# Side-chain substitutions in a minibinder directed at MraZ

The target was the transcriptional regulator MraZ from Actinomycetota.

Target sequence: MCGTQWRRRGGRVAELLGTHSYQLDPKGRVSLPSRFREAFADGAVLTLGQDGCLFCFPRAEWEVRSGEVRNPPLSDAEGRAYARMFFGKAEAVELDSQGRLLIPQRLRSELGIRKEVVVLGVFDRMEIWDKDAHGRYEQSHGGAYQAGTLEPGTR

Starting binder sequence: MLRYASPEERRMMARYSLRQARKYRRKARRARRSGKRDAARDYYRRYRDFLQFYQAYLFYKANQ

Predicted starting complex, target first:
């Protein structure tokens, strides 16, 4: 039995878990936890996340996720705006031979990502945060778990 | 993503995300009642993702 694998269509789904602190190297590369590297072996797509972080999808998950927003009706101005932001800011990247991921300078500049970063797994994607920005987000949203959202099994 | 859009673009994206969240919440509830657990889980994931976008918009707006 493999408790870290999930099977829905007979295939394996990447399990991206945990929070990790790293520093970018001078070129803007971040080393991935070894458990994450297989998930990104076929490439990754970086895009701007909703909370001021980068979303990093394995290629296969990107195909699923992008299908949700792809090709809105031409009359749907709201859908077009969402799709432009979703796809227009995305960049495909690949791991290097050392398991490092280059974060393009454009994306680092747009999000204010500096040397210290937080990499966290969110099951089917990875998030990359500037460390200070992640801390501010947690401070601003830590109360949501206490005020209105309970952990499973406590409601 | 939000800080790089105009105020109007942010509003449009937020309206879309809320509309999509409501749509997928309904689809998830219907699938669950019909015993279609895999479909319900997928719809709920989509609901959650769009709702998170909308909630990020509300937070961003409140802190301008």
């Amino acid at each position: 039995m493999c408790g870290t694998q999930w099977r829905r269509r007979g295939g394996r789904v990447a399990e991206l878990l945990g929070t990790h602190s790293y520093q970018l190297d001078p070129k803007g590369r971040v080393s991935l936890p070894s458990r994450f590297r297989e998930a990104f072996a076929d490439g990754a797509v970086l895009t701007l996340g909703q909370d001021g972080c980068l979303f990093c999808f394995p290629r296969a998950e990107w195909e699923v996720r992008s299908g949700e927003v792809r090709n809105p009706p031409l009359s749907d101005a709201e859908g077009r705006a969402y799709a432009r932001m979703f796809f227009g800011k995305a960049e495909a990247v690949e791991l290097d031979s050392q398991g490092r991921l280059l974060i393009p300078q454009r994306l680092r500049s747009e999000l204010g990502i500096r040397k210290e970063v937080v990499v966290l797994g969110v099951f089917d994607r990875m998030e990359i945060w500037d460390k200070d920005a992640h801390g501010r987000y947690e401070q601003s949203h830590g109360g949501a778990y206490q005020a209105g959202t309970l952990e499973p099994g406590t409601r | 993503m939000l800080r790089y859009a105009s105020p109007e673009e942010r509003r449009m994206m937020a309206r879309y995300s809320l509309r999509q969240a409501r749509k997928y919440r309904r689809k998830a509830r219907r699938a669950r009642r019909s015993g279609k657990r895999d479909a319900a889980r997928d719809y709920y994931r989509r609901y959650r993702d769009f709702l998170q976008f909308y909630q990020a918009y509300l937070f961003y707006k409140a802190n301008q």

All structures and binding outcomes reported here were computed rather than measured.

## The two helices and the target's helical surface

The first candidate, p.Met12Leu/p.Tyr16Phe/p.Tyr24Arg, altered the binder's first helix. Met12 had rested against target Ala77, Glu78 and Ala81, and Tyr16 against target Glu78, Gly79 and Tyr82, while Tyr24 had no stable partner. Introducing these mutations gave a predicted improvement in binding. In a shifted pose, Leu12 lost target Ala77, Phe16 additionally reached target Val69, and Arg24 formed a salt bridge with target Glu68. A more hydrophobic ring and a complementary charge may both have helped. The candidate became the current lead.

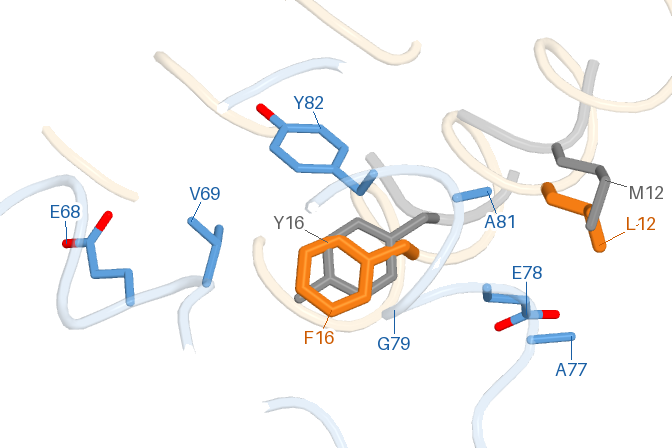
Mutations p.Tyr16Phe/p.Met12Leu near target Val69, Glu78, Ala81 and Tyr82, with old side chains gray, new ones orange and target residues blue. In every panel, a dashed line is a polar contact in that particular model; the text counts only contacts that most of the models share.

In p.Met1Phe/p.Phe16Tyr/p.Arg24Tyr, the reversal of two of those mutations accompanied a change in the N-terminal loop, where Met1 lay against target Tyr82 and Met85. According to the model, the combination likely diminished binding. Phe1 contacted target Gln50 and Met85, but the Val69 contact and Glu68 bridge made from positions 16 and 24 disappeared. These losses offered a plausible explanation, and the current lead was retained.

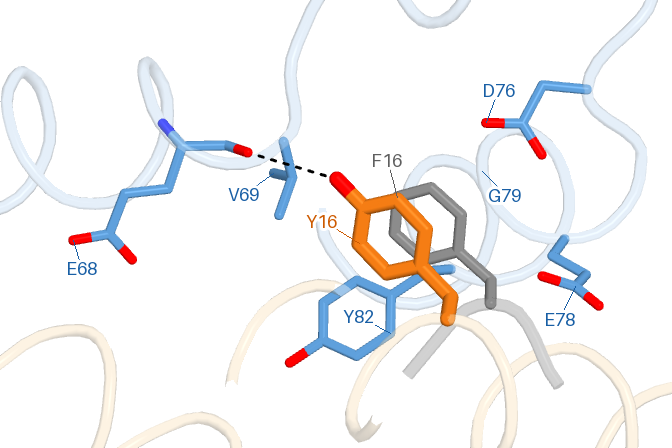
Mutation p.Phe16Tyr near target Val69, Glu78, Gly79 and Tyr82.

The candidate p.Asp38Glu/p.Phe50Met modified the second helix, where Asp38 grazed target Arg9 and Phe50 sat against target Glu68 and Val69. Its predicted engagement with the target faded sharply, and it could not be placed reliably. Since the change at position 38 was conservative, exchanging a rigid ring for flexible methionine was the likelier cause, although neither was tested alone.

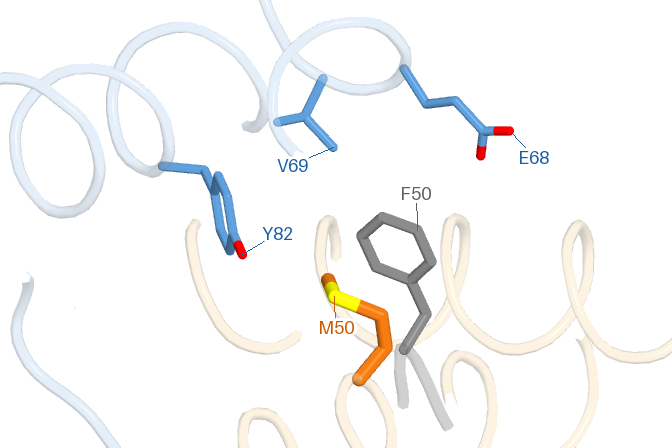
Mutation p.Phe50Met near target Glu68, Val69 and Tyr82.

Next came p.Arg3Glu/p.Leu12Phe/p.Arg19Asp. Loop residue Arg3 brushed target Asp51 and Gly52; on the first helix, Leu12 met target Glu78 and Ala81, and Arg19 formed salt bridges with target Asp76 and Glu78. When assessed, the variant was predicted to bind far less strongly than the current lead, with no dependable pose. Aspartate at position 19 would face like charges, and phenylalanine may have crowded the site at position 12.

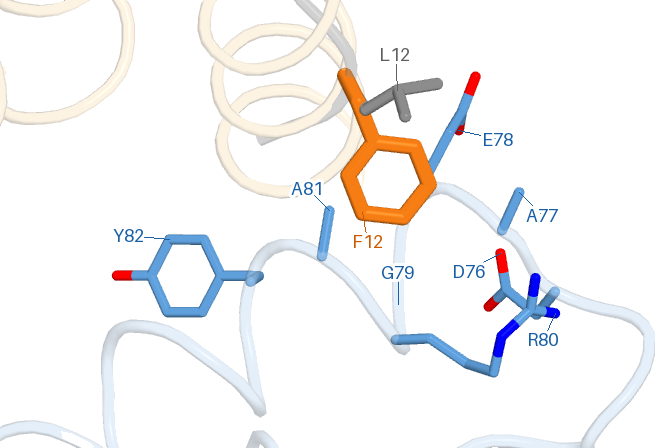
Mutation p.Leu12Phe, overlaid on the earlier design's pose, near target Ala77, Glu78 and Ala81.

The pair p.Arg46His/p.Phe53Gln concerned the second helix. Arg46 bridged to target Glu68 while lying against the like-charged target Arg65, and Phe53 covered target Gln50 and Tyr82. Introducing it brought a predicted decline in binding. His46 only skimmed the target, while Gln53 stayed against Gln50 and hydrogen-bonded to Tyr82. That bond apparently did not offset the lost charge pair and aromatic surface, and the candidate was set aside.

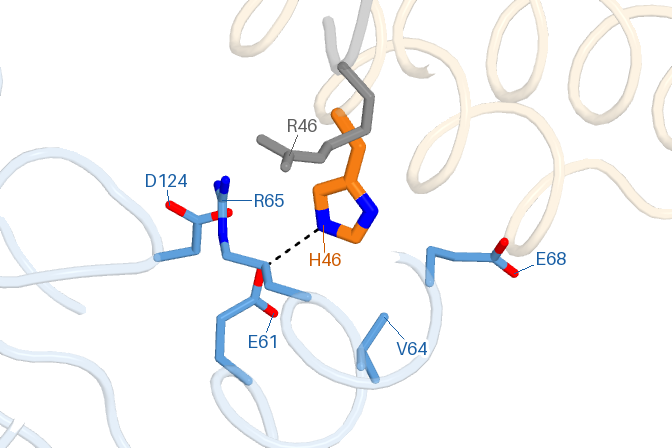
Mutation p.Arg46His near target Glu61, Val64, Arg65, Glu68 and Asp124.

## The N-terminal loop and the charged helical positions

The single mutation p.Leu2Trp replaced a loop residue that had no consistent target contact. By the model's account, it likely enhanced binding. Trp2 made only glancing contact with target Gln50, too little to explain the result alone. However, binder Met1 now reached Gln50 and binder Phe53 reached target Met85, so the large indole may have helped to arrange its neighbours. This candidate became the current lead.

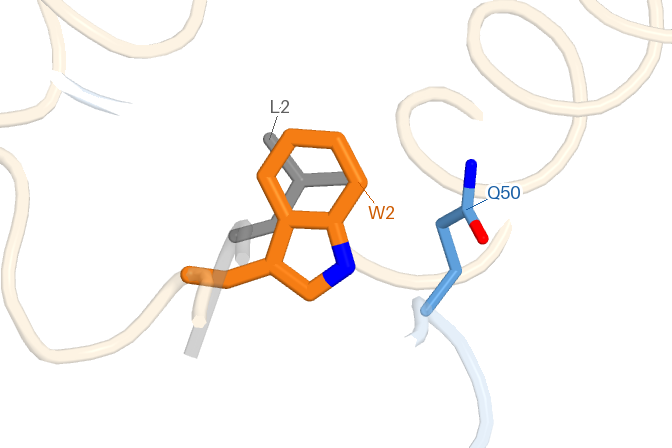
Mutation p.Leu2Trp beside target Gln50.

In p.Ala39Thr/p.Asp42Gly/p.Arg45Glu, all on the second helix, only Arg45 had been steadily engaged, resting on target Phe123 and pairing with target Asp124. The variant's modelled engagement faded markedly. The pose moved, and none of the new residues found a lasting partner. Glutamate may have been repelled by Asp124, while glycine and threonine, both poorer helix formers, may have loosened the helix.

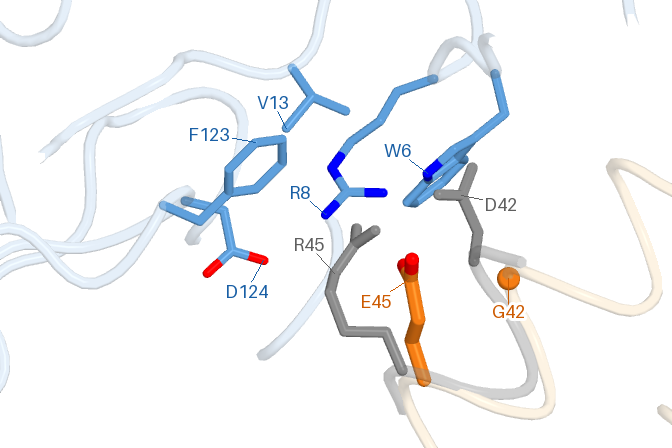
Mutations p.Arg45Glu/p.Asp42Gly near target Trp6, Phe123 and Asp124.

The candidate p.Leu12Asn/p.Asp38Trp/p.Arg46Asp altered Leu12, then against target Ala77, Glu78 and Ala81; Asp38, marginally touching target Trp6; and Arg46, paired with target Glu68. It was predicted to bind much less strongly than the current lead, and its position was unresolved. Polar asparagine would poorly match the target's alanines, and aspartate would turn attraction to Glu68 into repulsion.

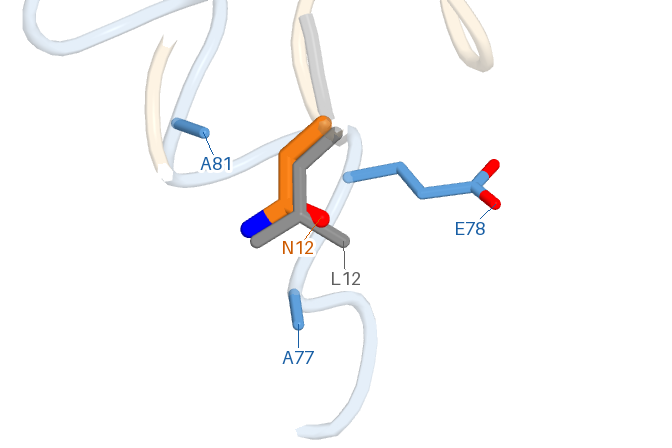
Mutation p.Leu12Asn, overlaid on the earlier design's pose, near target Ala77, Glu78 and Ala81.

Those same contacts of Leu12 and Arg46 were at issue in p.Arg3Asn/p.Leu12Lys/p.Arg46Tyr, along with a hydrogen bond from Arg3 to the backbone of target Glu110. Introducing the set produced a steep predicted decline in binding, without a trustworthy pose. Lysine placed a charge at a partly nonpolar site and tyrosine could not form the Glu68 salt bridge; either may have contributed.

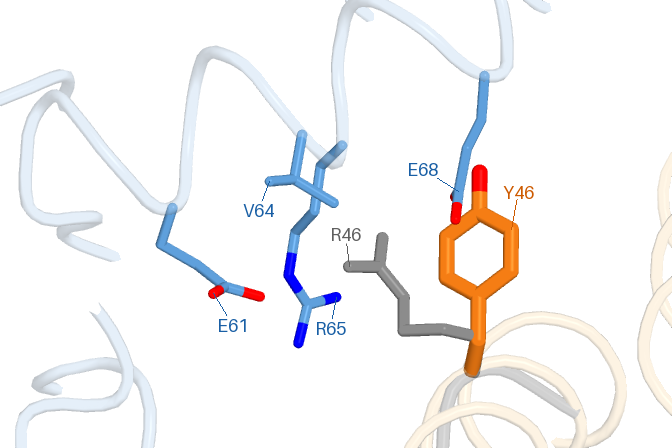
Mutation p.Arg46Tyr, overlaid on the earlier design's pose, near target Glu61, Arg65 and Glu68.

The loop was varied again in p.Met1Phe/p.Ala5Tyr. Met1 contacted target Gly49, Gln50 and Met85, whereas Ala5 was unengaged. The model indicated that the pair likely enhanced binding. Phe1 kept those partners and added target Leu48, and Tyr5 settled against Met85. The rings probably covered this largely nonpolar patch more fully, and both were carried forward. The result also suggested that Phe1 had not caused the earlier decline, although its surroundings had since changed.

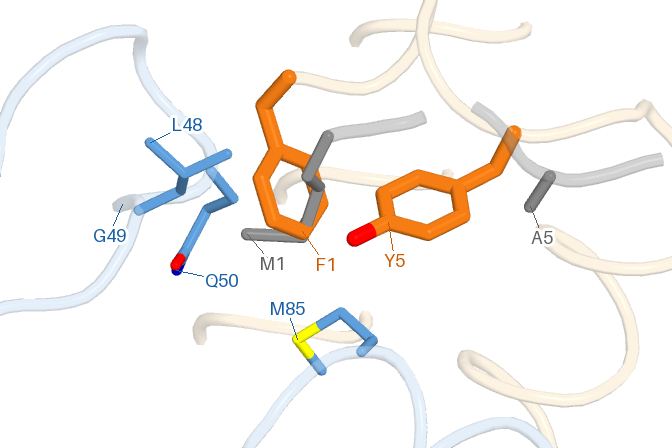
Mutations p.Met1Phe/p.Ala5Tyr near target Leu48, Gly49, Gln50 and Met85.

The candidate p.Arg19Met/p.Arg24His/p.Ala56Ile replaced the arginines paired with target Asp76 and Glu78 (Arg19) and Glu68 (Arg24), together with a second-helix alanine just touching target Gln50 and Asp51. Its predicted engagement fell away sharply, and no credible placement emerged. Neither methionine nor mostly neutral histidine would be expected to sustain those salt bridges, and isoleucine may have added unwelcome bulk.

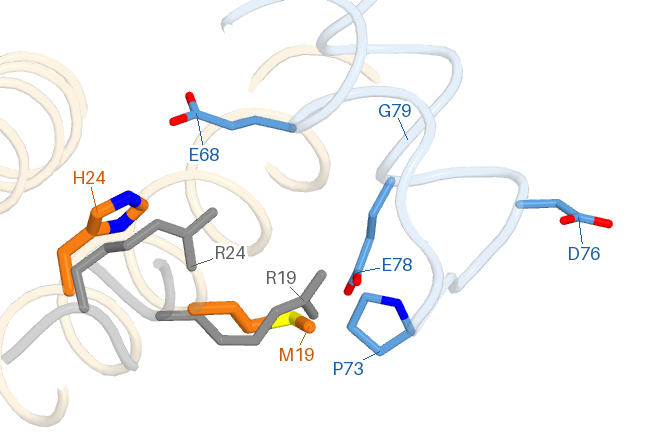
Mutations p.Arg19Met/p.Arg24His near target Glu68, Asp76 and Glu78.

In p.Tyr5Ala/p.Arg46Ala, the ring on target Met85 and the arginine lying along target Arg65 and Glu68 were both truncated. The variant was computed to bind far less strongly than the current lead. Neither alanine held the target, and the pose shifted. Because an earlier lead had tolerated Ala5, the loss of Arg46 probably accounted for much of the decline.

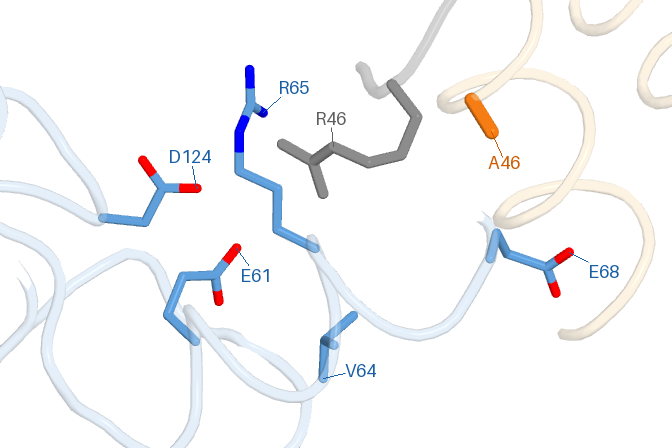
Mutation p.Arg46Ala near target Glu61, Arg65, Glu68 and Asp124.

## The margins and the aromatic centre of the interface

The candidate p.Tyr4Leu/p.Ser17Ala/p.Phe59Tyr spanned the loop and both helices. Tyr4 lay against target Leu48 and Glu110, hydrogen-bonding to the latter's backbone; Ser17 grazed target Tyr82; and Phe59 rested on target His141. Introducing these mutations yielded a predicted improvement in binding. Leu4 touched its partners only lightly, Ala17 and Tyr59 behaved like their predecessors, and binder Asp49 gained a salt bridge to target Arg125. The contacts did not clearly explain the gain, though alanine may have steadied the first helix. The candidate became the current lead.

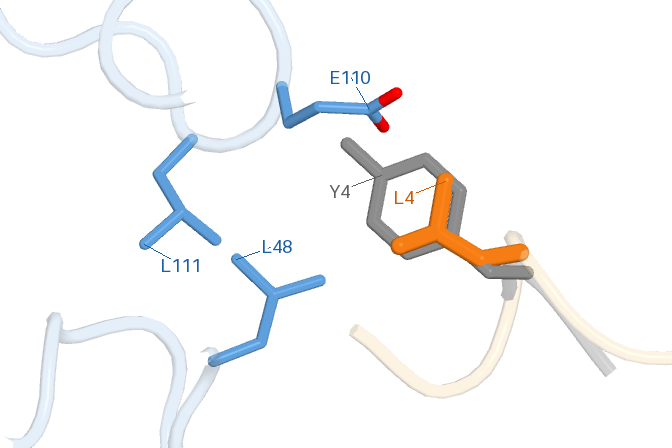
Mutation p.Tyr4Leu near target Leu48, Glu110 and Leu111.

None of the residues replaced in p.Arg3Glu/p.Gln20Lys/p.Tyr60Phe, in the loop, first helix and second helix respectively, had a persistent partner at this stage. In the model, the combination likely had little effect on binding. Lys20 formed a salt bridge and a backbone hydrogen bond with target Glu68, but binder Arg46 lost its own bridge to that residue. One cation seemingly replaced another, and the current lead stood.

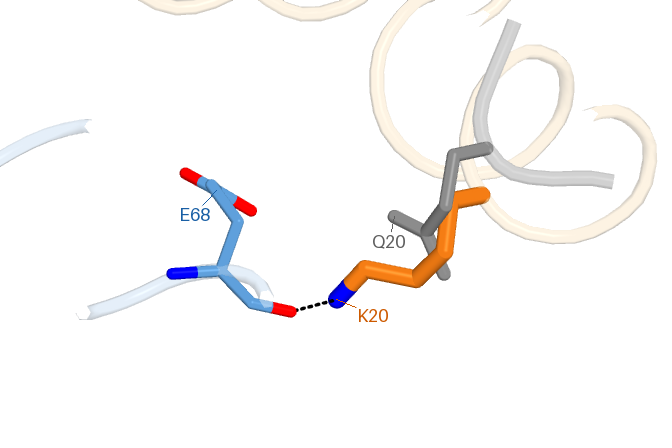
Mutation p.Gln20Lys beside target Glu68.

The mutation p.Phe50Gly removed the second-helix ring that now lay against target Val69 and Tyr82. The variant's predicted engagement faded, and it was not kept. Gly50 made no stable contact, and binder Phe16 also lost Val69, suggesting that the rings supported each other. The decline was smaller than with p.Asp38Glu/p.Phe50Met in an earlier lead, so loss of the ring may not wholly explain that result.

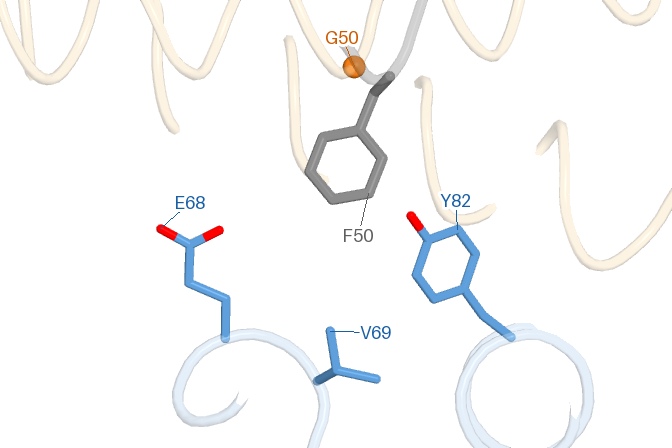
Mutation p.Phe50Gly near target Glu68, Val69 and Tyr82.

The mutation p.Arg19Leu isolated the first-helix residue bridging target Asp76 and Glu78. This variant was predicted to bind less strongly than the current lead. Leu19 merely brushed Glu78, and the pose moved. As with the candidates carrying aspartate or methionine here, the result was consistent with a preference for positive charge beside this acidic patch.

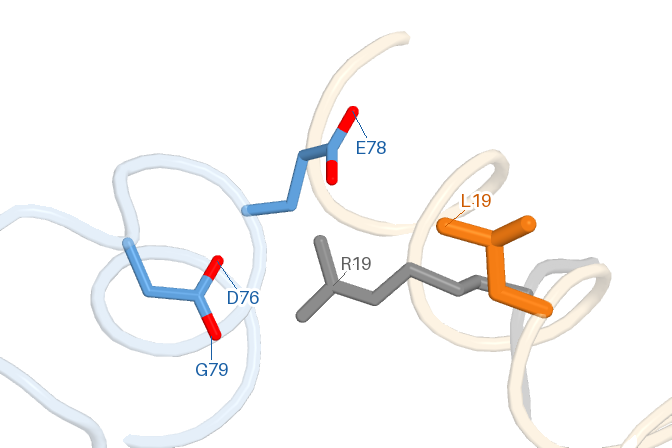
Mutation p.Arg19Leu near target Asp76, Glu78 and Gly79.

In p.Phe1Tyr/p.Glu9Ser/p.Arg24His, the original Phe1 covered target Leu48, Gly49, Gln50 and Met85, Glu9 on the first helix skimmed target Ala81, and Arg24 paired with target Glu68. Introducing the mutations caused a large predicted decline in binding. Tyr1 and Ser9 preserved the former contacts, whereas His24 only grazed Glu68. The lost bridge was the most evident cause, although a cost from the added hydroxyl at position 1 could not be excluded.

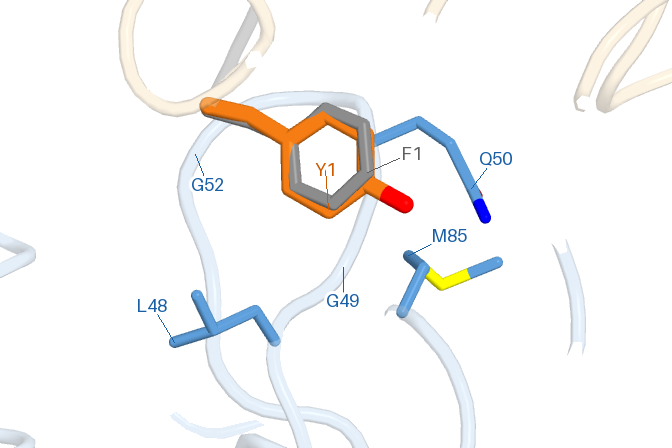
Mutation p.Phe1Tyr near target Leu48, Gly49, Gln50 and Met85.

The pair p.Gln20Lys/p.Tyr60Phe revisited two unengaged helical positions, this time leaving Arg3 intact. According to the model, it likely left binding about the same. Lys20 again bonded to target Glu68, but the pose shifted and other contacts lapsed, including binder Phe16 with target Val69, perhaps cancelling any gain. The similar outcome with and without p.Arg3Glu implied that position 3 mattered little here. The current lead was unchanged.

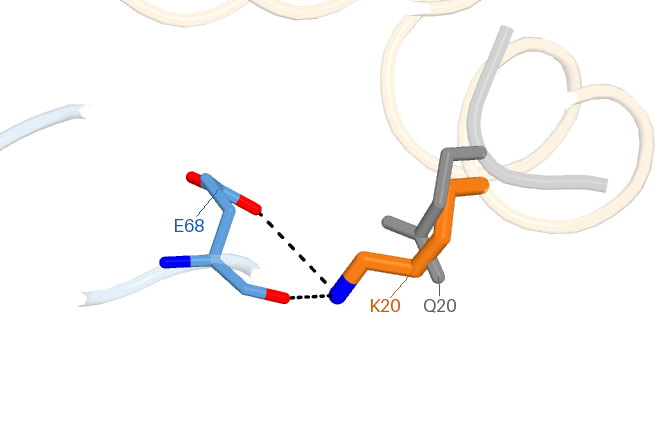
Mutation p.Gln20Lys next to target Glu68.

The mutation p.Phe16Gln replaced the first-helix ring seated among target Val69, Glu78, Gly79 and Tyr82. The variant's modelled engagement weakened greatly, and its binding position could not be established. Flexible, polar glutamine presumably could not fill a site that had accommodated both phenylalanine and tyrosine.

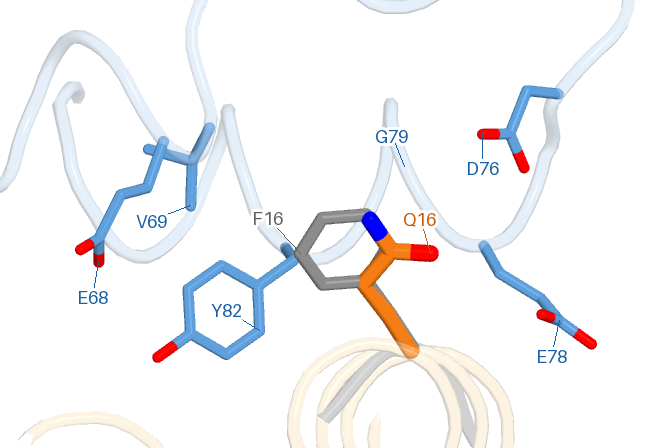
Mutation p.Phe16Gln, overlaid on the earlier design's pose, near target Val69, Glu78, Gly79 and Tyr82.

## Interface preferences of MraZ

The best design overall was the lead established by p.Tyr4Leu/p.Ser17Ala/p.Phe59Tyr, which also carried p.Met1Phe/p.Leu2Trp/p.Ala5Tyr/p.Met12Leu/p.Tyr16Phe/p.Tyr24Arg. It was predicted to bind far better than the starting binder, with a confidently modelled interface.

Final binder sequence: FWRLYSPEERRLMARFALRQARKRRRKARRARRSGKRDAARDYYRRYRDFLQFYQAYLYYKANQ

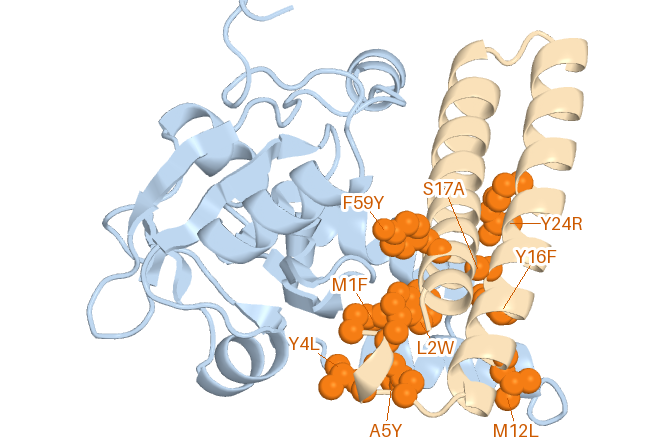
The final complex, with the target pale blue, the binder pale orange and side chains that differ from the start shown as orange spheres.

The predictions favored an aromatic centre, with binder Phe16 and Phe50 against target Val69 and Tyr82, each supported by a single-mutation candidate. Binder Phe53, Leu12 and Met13 extended this nonpolar surface toward target Ala81 and Met85. In the loop, rings were favored at positions 1, 2 and 5, around target Leu48, Gln50 and Met85; Trp2 ultimately hydrogen-bonded to the Gln50 backbone.

Around this centre, the predictions favored long, positively charged side chains: binder Arg19 at target Asp76 and Glu78, Arg24 at target Glu68, and Arg46 at target Glu61, Glu68 and Asp124. Of these, only Arg19 was tested alone. Binder Asp49, never varied, supplied the opposite charge to target Arg65 and Arg125.

The predictions disfavored giving up the rings at positions 16 and 50 and, with less certainty because the mutations were combined, polar or bulkier residues at position 12 and neutralising or reversing the arginines at positions 24, 45 and 46. A further cation directed at target Glu68 brought no predicted gain.